# Fitting an antibody to a Niallia DNA-binding protein

The target is a DNA-binding protein from Niallia, or possibly one domain of it. The site combines its N-terminal loop, a hydrophobic patch of helix and strand residues, and a highly charged helix.

Target: MEFNLRGRKALEDFFSTEILGAAETRELLDVSKQRMGQLKESGRLVPIKVLPRENLFVREEVLKLKVELAEIRKTKGTGPKK

Starting antibody Fv: VH: EVQLVESGGDLVKPGGSLKLSCAASRFTVSELGMSWVRQTPDKRLEWVATINIYRGRTYYPDSVKGRFTISRDNAKNTLYLQMSSLRSEDTAMYYCARLSPFSGGYWGQGTSVTVSS VL: DVVMTQTPLSLPVSLGDQASISCRSSQSLYFFFGFNALHWYLQKPGQSPKVLMYKATNRASGVSDRFSGSGSGTDFTLKISRVEAEDLGVYFCSQAGYSPVTFGAGTKLELK

Folding the sequences together gives this model.
């Protein structure tokens, strides 16, 4: 789906592909709940919406962070820091 | 940083064909929707093709539908635009781009296509 | 298609001037979660367009704080507090919330 944010079907498709919940985000970044909390607290991972029992994230922003975390591992020659 | 580098632009006669390429680095073309946008000589910007991540579906405006085909080669991390039945109004600088409602995305440097007798 | 209207189309300035560019869309660009799908691009002479502002008010990485964006819904403004030579070029607004993505006609920022 190209980005058309109008109409029920288009919104369903958009949310199913471009918006991630917390568990999907942790899986994509390959991080623990604790590490994800640290990324949120530091401002490196910012939810697009905070709900009482769920944070929502933009997939392309999570992919950008994934690349940044992978680059840190390469330049350090070790795994991710914390 | 993301780099998108287009190539394949040329001078062609009406009715001719060209295939444009866009090589990507530090950006995976299969992970996000990708587009071609053209800038005509009057400097106006016009979207001309998109390929999305879901089953590789493609989209075109009526002005190019049936004449242009967007595709990608994930192994080469490269986006393509096959153009056929070219017309003088297709003369433009062609950019590959990632376009998004959340960011302006990324644009390549462009490749020039001139359609003239 | 969503029509994006920019004014002015040409904006002659002196270095150090404040500049203001308007962009209006034919449909509201205010979407869920309170974001506006409106972006600004700068195309310097001989270059491709580059993201300047995204989601109406956010500066892209490396963009000077002399640039600010405001507005919501259908009316948006880009301001430059002190024009420098590196700011010269064509400014485009774009909406990316409706298919197809559409662009304003551009505003050429040029020296008097």
């Amino acid at each position: 789906m190209e980005f058309n944010l109008r109409g029920r079907k288009a919104l369903e498709d958009f949310f199913s592909t471009e918006i991630l919940g917390a568990a999907e985000t942790r899986e994509l970044l390959d991080v623990s709940k604790q590490r994800m909390g640290q990324l949120k607290e530091s401002g490196r991972l910012v939810p697009i919406k905070v709900l009482p029992r769920e944070n929502l994230f933009v997939r392309e922003e999570v992919l950008k962070l994934k690349v940044e975390l992978a680059e840190i591992r390469k330049t350090k020659g070790t795994g991710p820091k914390k | 940083e993301v780099q998108l580098v287009e190539s394949g632009g040329d001078l062609v006669k009406p009715g001719g064909s060209l295939k444009l390429s866009c090589a990507a680095s530090r950006f995976t073309v299969s992970e996000l929707g990708m587009s071609w946008v053209r800038q005509t000589p009057d400097k106006r910007l016009e979207w001309v093709a998109t390929i999305n991540i879901y089953r590789g579906r493609t989209y075109y405006p009526d002005s190019v539908k049936g004449r242009f085909t967007i595709s990608r080669d994930n192994a080469k991390n490269t986006l393509y635009l096959q153009m056929s039945s070219l017309r003088s109004e297709d003369t433009a600088m062609y950019y590959c781009a990632r376009l998004s409602p959340f960011s302006g995305g990324y644009w390549g440097q462009g490749t020039s296509v001139t359609v003239s007798s | 298609d969503v029509v994006m209207t920019q004014t002015p189309l040409s904006l002659p300035v002196s270095l150090g001037d404040q500049a203001s560019i308007s962009c209006r869309s034919s449909q509201s660009l205010y979407f869920f979660f309170g974001f506006n799908a409106l972006h600004w691009y700068l195309q310097k002479p001989g270059q491709s367009p580059k993201v300047l502002m995204y989601k109406a008010t956010n500066r892209a990485s490396g963009v000077s704080d002399r640039f600010s964006g405001s507005g919501s819904g259908t009316d948006f403004t880009l301001k430059i507090s002190r024009v420098e030579a590196e700011d010269l070029g064509v400014y485009f607004c774009s909406q990316a919330g409706y298919s197809p993505v559409t662009f304003g006609a551009g505003t050429k920022l040029e020296l008097k």

Antibody residues are marked VH or VL and numbered sequentially along each chain; unmarked residues belong to the target. All structures and binding effects here are computed, and none has been tested experimentally.

## 1. VH Asn52Trp and VH Leu99Met

VH Asn52 rests against the target's Met1, while VH Leu99 grazes Phe3. Would you expect tryptophan and methionine here to help engage the target?

Prediction: No, they should hinder engagement severely. No reliable pose emerges, perhaps because tryptophan crowds the target's N-terminus. The starting design remains the incumbent, our best so far.

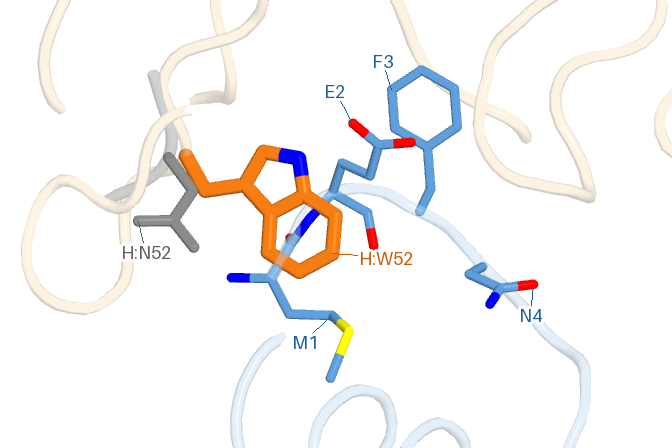
VH Asn52Trp is overlaid on the starting pose near Met1 and Glu2, with the old side chain gray, the new orange and target residues blue. Dashes in these pictures mark polar contacts in a single prediction; the description keeps to bonds found in a majority of the models.

## 2. VH Ile53Phe and VH Arg98Lys

VH Ile53 brushes Glu18 and Arg59, and VH Arg98 forms a salt bridge with Glu60. Is this variant worse at binding than the incumbent?

Prediction: No, it is better, and becomes the incumbent. VH Phe53 packs against Arg59, while VH Lys98 keeps the salt bridge. Aromatic rings pair well with arginine, which may explain the gain, though neither mutation is tested alone.

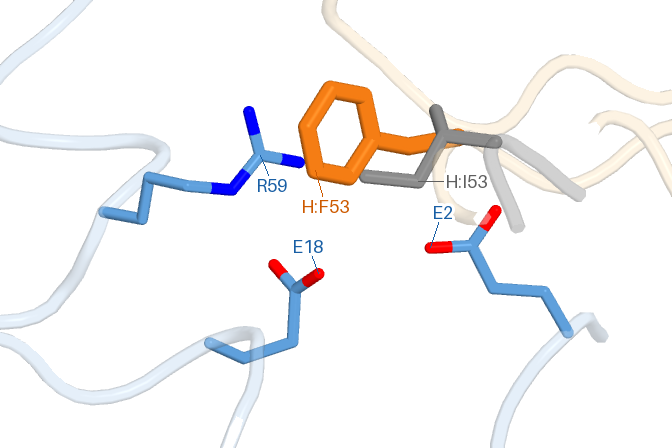
VH Ile53Phe appears with Glu2, Glu18 and Arg59.

## 3. VH Leu99Gln, VH Ser100Gly and VL Phe32Trp

VH Leu99 has no stable contact, VH Ser100 hydrogen-bonds to Glu60, and VL Phe32 nestles among Leu5, Leu11, Phe14 and Phe15. Any binding benefit from these mutations?

Prediction: None. They are a major liability, and the binding mode becomes uncertain. Glycine removes a hydrogen-bonding hydroxyl, and tryptophan may be too large for the patch.

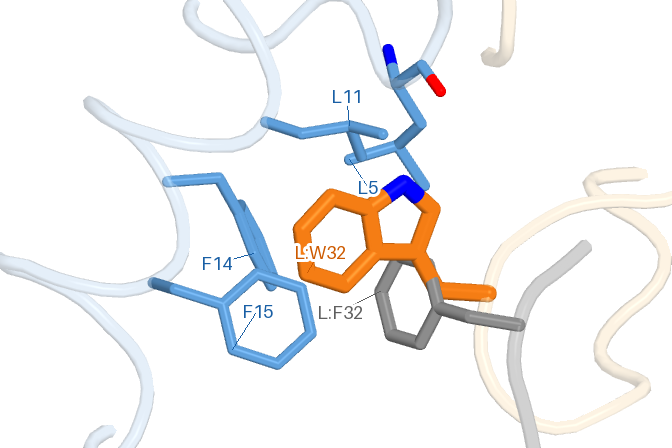
VL Phe32Trp is overlaid on the incumbent's pose beside Leu5, Leu11, Phe14 and Phe15.

## 4. VH Phe102Ala, VL Phe32Arg and VL Ala96Val

VH Phe102 covers Phe14, Ile48 and Val58, sharing the hydrophobic patch with VL Phe32. VL Ala96 just reaches Met1. Assume all three mutations are introduced: does binding drop?

Prediction: Yes, sharply, with no convincing pose. Removing one ring and swapping another for a charge probably undermines the hydrophobic packing.

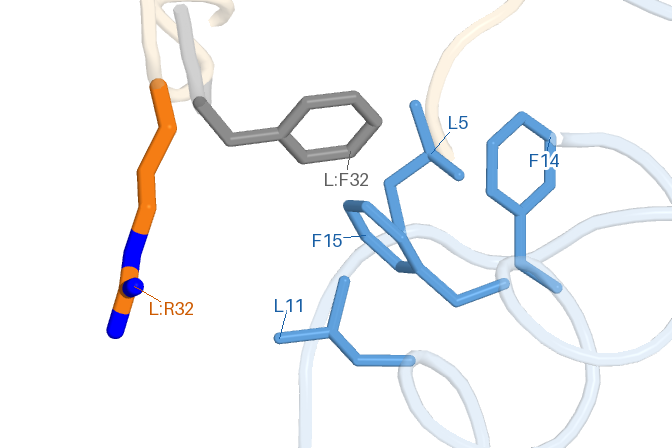
VL Phe32Arg is overlaid on the incumbent's pose among Leu5, Leu11, Phe14 and Phe15.

## 5. VH Thr50Ile, VH Asn52Lys and VH Leu99His

In the incumbent, VH Thr50 and VH Asn52 both lie against Glu2, while VH Leu99 lacks a steady partner. Would you expect these mutations to help?

Prediction: No, they should hurt badly. Lysine near glutamate looks attractive, but the antibody cannot be placed reliably. The larger side chains may not fit beside the N-terminal loop.

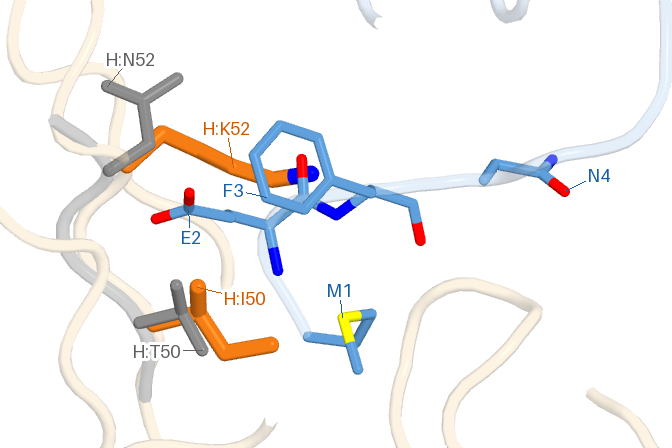
VH Asn52Lys and VH Thr50Ile are overlaid on the incumbent's pose near Met1 through Asn4.

## 6. VH Phe102Trp, VL Phe35Lys and VL Ser99Lys

VH Phe102 sits on the hydrophobic patch, VL Phe35 skims Leu5, and VL Ser99 contacts Asn4. Is this variant a worse binder than the incumbent?

Prediction: Yes, far worse, and its pose is unresolved. An oversized ring or new charges near nonpolar residues could be responsible.

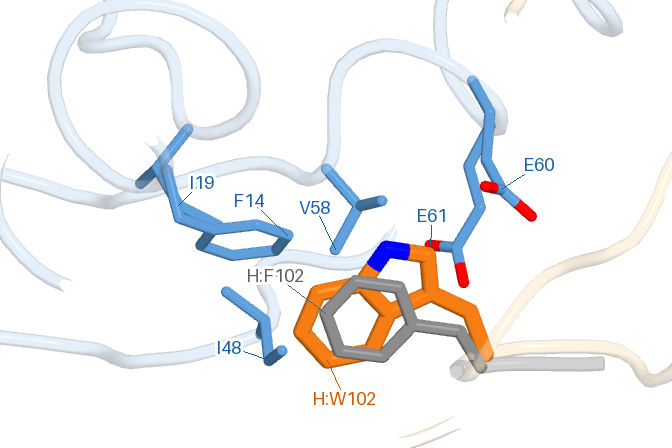
VH Phe102Trp is overlaid on the incumbent's pose beside Phe14, Ile48 and Val58.

## 7. VH Tyr54Lys, VH Tyr59Arg and VL Ser99Val

VH Tyr54 leans on Thr17, VH Tyr59 has no lasting contact in the incumbent, and VL Ser99 meets Asn4. Any binding benefit here?

Prediction: Yes, a clear one, and this variant becomes the incumbent. VL Val99 packs against Met1, Phe3 and Asn4 and makes a backbone hydrogen bond with Asn4. VH Lys54 still touches Thr17, and VH Arg59 finds no steady partner. Valine's compact, nonpolar fit against the loop is the likeliest explanation, but the other mutations may contribute.

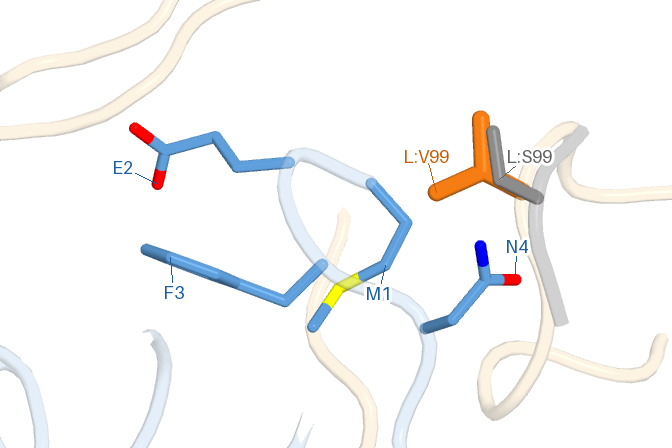
VL Ser99Val appears with Met1, Glu2, Phe3 and Asn4.

## 8. VH Leu32Gly, VH Ser103His and VL Ala96Thr

VH Leu32 presses against Glu60 and Leu63. VH Ser103 only grazes Glu60, as VL Ala96 does Met1 and Leu5. With these mutations in place, does binding fall?

Prediction: Yes, steeply, leaving no dependable pose. Glycine presumably forfeits leucine's packing on the helix, while the other two add bulk at the interface.

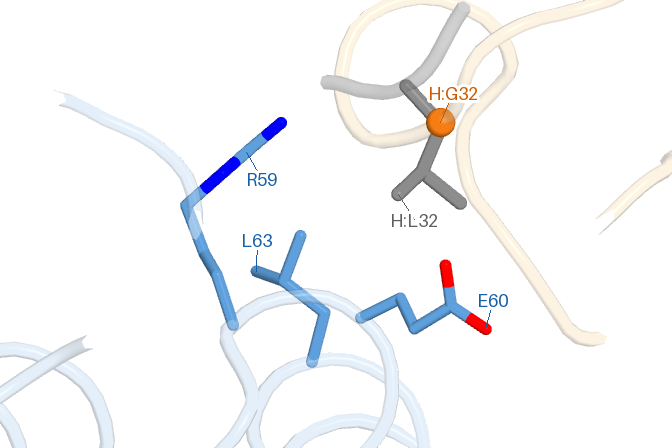
VH Leu32Gly is overlaid on the incumbent's pose near Arg59, Glu60 and Leu63.

## 9. VH Gly33Ser, VH Thr50Asp and VH Ser100Asn

VH Gly33 makes a backbone hydrogen bond to Glu2, VH Thr50 lightly touches Met1 and Glu2, and VH Ser100 hydrogen-bonds to Glu60. Should these mutations help engagement?

Prediction: No, they should greatly hinder it. The complex is too uncertain to read, but aspartate may repel Glu2, and the other changes could disturb both hydrogen bonds.

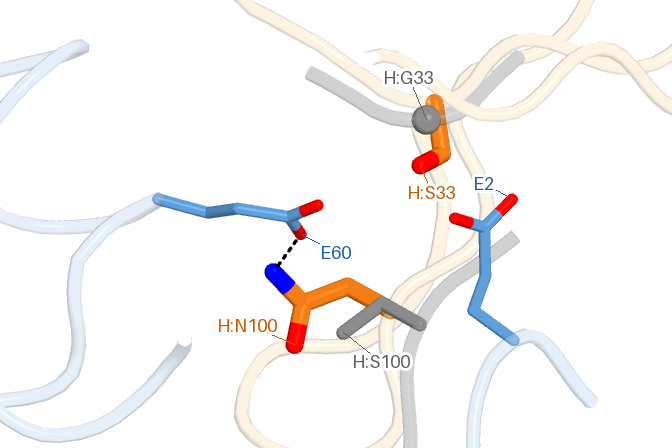
VH Ser100Asn and VH Gly33Ser appear with Glu2 and Glu60.

## 10. VH Phe53His, VL Phe33Asn and VL Gly97His

VH Phe53 contacts Arg59 and hydrogen-bonds through its backbone to Glu2. VL Phe33 covers Phe15, Ile48, Lys49 and Leu56, while VL Gly97 pairs backbones with Leu5. Does this variant bind less well than the incumbent?

Prediction: Yes, much less well, without a trustworthy pose. Asparagine probably cannot replace the ring's hydrophobic surface, and losing glycine may strain the backbone pairing.

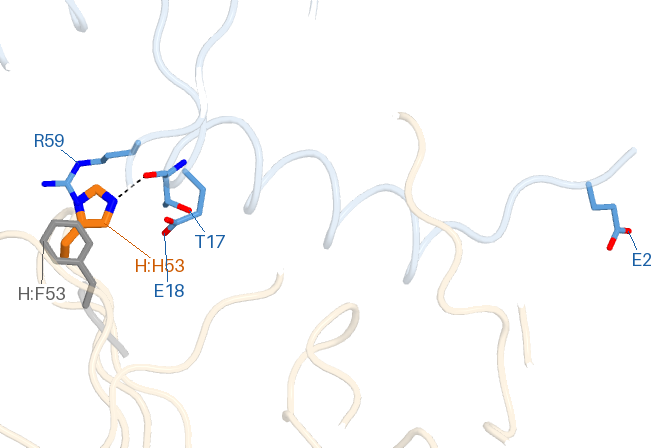
VH Phe53His appears with Glu2, Thr17, Glu18 and Arg59.

## 11. VL Phe31Asn, VL Ala96Phe and VL Val99Asn

VL Phe31 lies on Leu5 and Arg6, VL Ala96 brushes Met1 and Leu5, and VL Val99 holds Met1, Phe3 and Asn4. Any benefit from changing all three?

Prediction: None. They are a serious liability. The pose shifts: VL Asn31 and VL Phe96 have no stable contacts, and VL Asn99 merely grazes Ala10. VH Gly33, VH Asn52 and VH Phe53 lose their interactions with Glu2.

New contacts from VH Phe102 and VH Ser103 to Glu60, and from the VL Phe32 backbone to Lys49, apparently cannot compensate. The N-terminal loop seems to need its nonpolar partners.

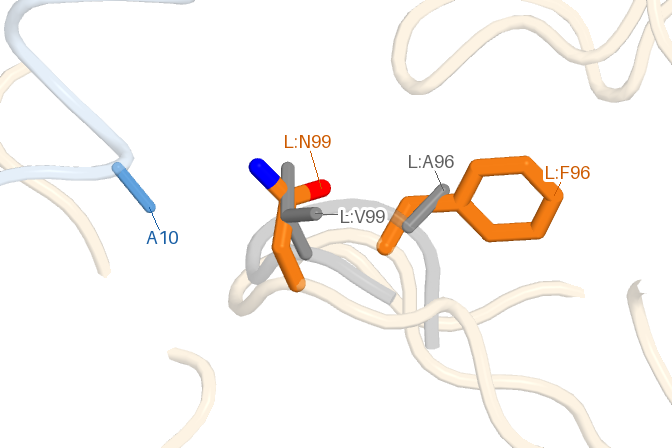
VL Val99Asn and VL Ala96Phe appear with Ala10, with the incumbent overlaid on the variant's pose.

## 12. VH Lys54Tyr, VH Tyr106Asp and VL Ala96Trp

VH Lys54 touches Thr17, VH Tyr106 rests on Lys64, and VL Ala96 skims Met1 and Leu5. Suppose these mutations are made: does binding drop?

Prediction: Yes, heavily, and no clear pose forms. Earlier incumbents accommodate VH Tyr54, so suspicion falls on tryptophan's bulk or the lost ring against Lys64.

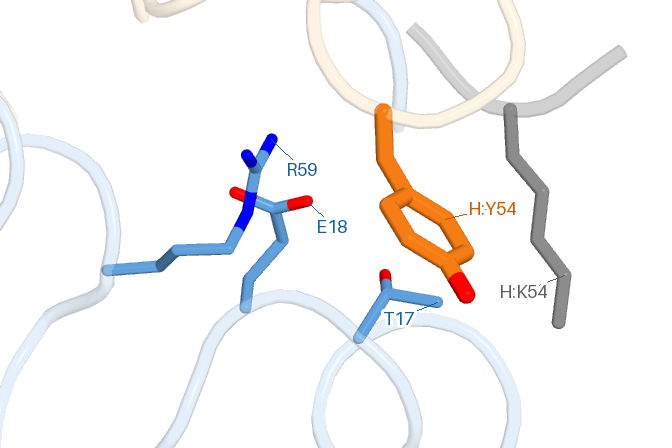
VH Lys54Tyr is overlaid on the incumbent's pose near Thr17, Glu18 and Arg59.

## 13. VH Phe102Ser and VH Tyr106Trp

VH Phe102 packs against Phe14, Ile48 and Val58, and VH Tyr106 against Lys64. Would you expect this pair to help?

Prediction: No, engagement should suffer greatly. The pose is uncertain, but small, polar serine likely leaves the hydrophobic patch poorly covered. The tryptophan could also play a part.

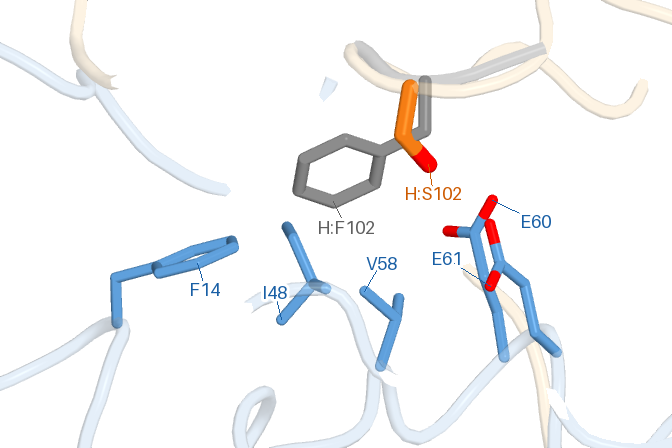
VH Phe102Ser is overlaid on the incumbent's pose beside Phe14, Ile48 and Val58.

## 14. VH Leu99Phe, VH Phe102Trp and VL Phe32Leu

VH Leu99 just reaches Met1, while VH Phe102 and VL Phe32 share the patch around Phe14. Is this variant worse than the incumbent?

Prediction: Yes, by a wide margin, with no reliable placement. All three replacements are hydrophobic, suggesting that size and shape matter too.

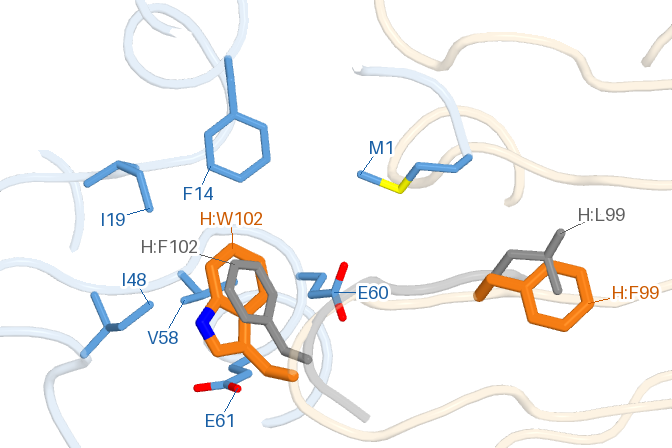
VH Phe102Trp and VH Leu99Phe are overlaid on the incumbent's pose near Met1, Phe14, Ile48 and Val58.

## 15. VH Gly33Ser, VL Ser28Thr and VL Phe33Ser

VH Gly33 and VL Ser28 make backbone hydrogen bonds to Glu2 and Arg6, respectively. VL Phe33 spans Phe15, Ile48, Lys49 and Leu56. Any binding benefit from this set?

Prediction: None. It does substantial harm and leaves the pose in doubt. Losing the ring's broad packing is a plausible cause, though the glycine change may matter as well.

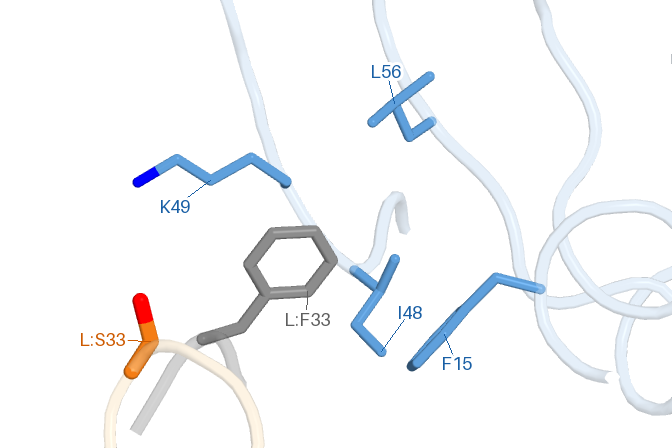
VL Phe33Ser appears with Phe15, Ile48, Lys49 and Leu56.

## What this target wants

The best design is variant 7, carrying VH Ile53Phe, VH Tyr54Lys, VH Tyr59Arg, VH Arg98Lys and VL Ser99Val. It is predicted to bind far better than the start, with moderate confidence in its interface.

Final design: VH: EVQLVESGGDLVKPGGSLKLSCAASRFTVSELGMSWVRQTPDKRLEWVATINFKRGRTRYPDSVKGRFTISRDNAKNTLYLQMSSLRSEDTAMYYCAKLSPFSGGYWGQGTSVTVSS VL: DVVMTQTPLSLPVSLGDQASISCRSSQSLYFFFGFNALHWYLQKPGQSPKVLMYKATNRASGVSDRFSGSGSGTDFTLKISRVEAEDLGVYFCSQAGYVPVTFGAGTKLELK

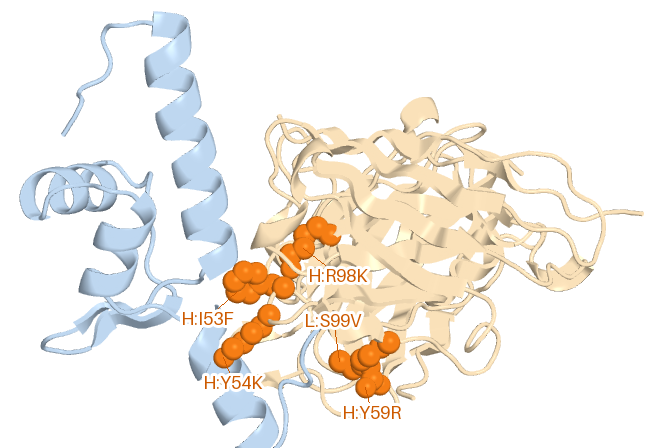
The final complex shows the target in pale blue and the antibody in pale orange, with mutated side chains as orange spheres.

Because mutations always arrive in groups, each position's preference is an inference. The predictions favor keeping VH Phe102, VL Phe32 and VL Phe33 on the hydrophobic patch. Along the charged helix, they favor a ring at VH 53 against Arg59, a positive charge at VH 98 and serine at VH 100 for Glu60, and leucine at VH 32 for packing.

The N-terminal loop appears to suit nonpolar VL Val99 and VL Phe31, together with backbone hydrogen bonds from VH Gly33 and VL Gly97. The predictions argue against resizing the patch's three phenylalanines or making them polar, enlarging VH Asn52 or VL Ala96, and replacing VH Leu99, even though the last two scarcely touch the target.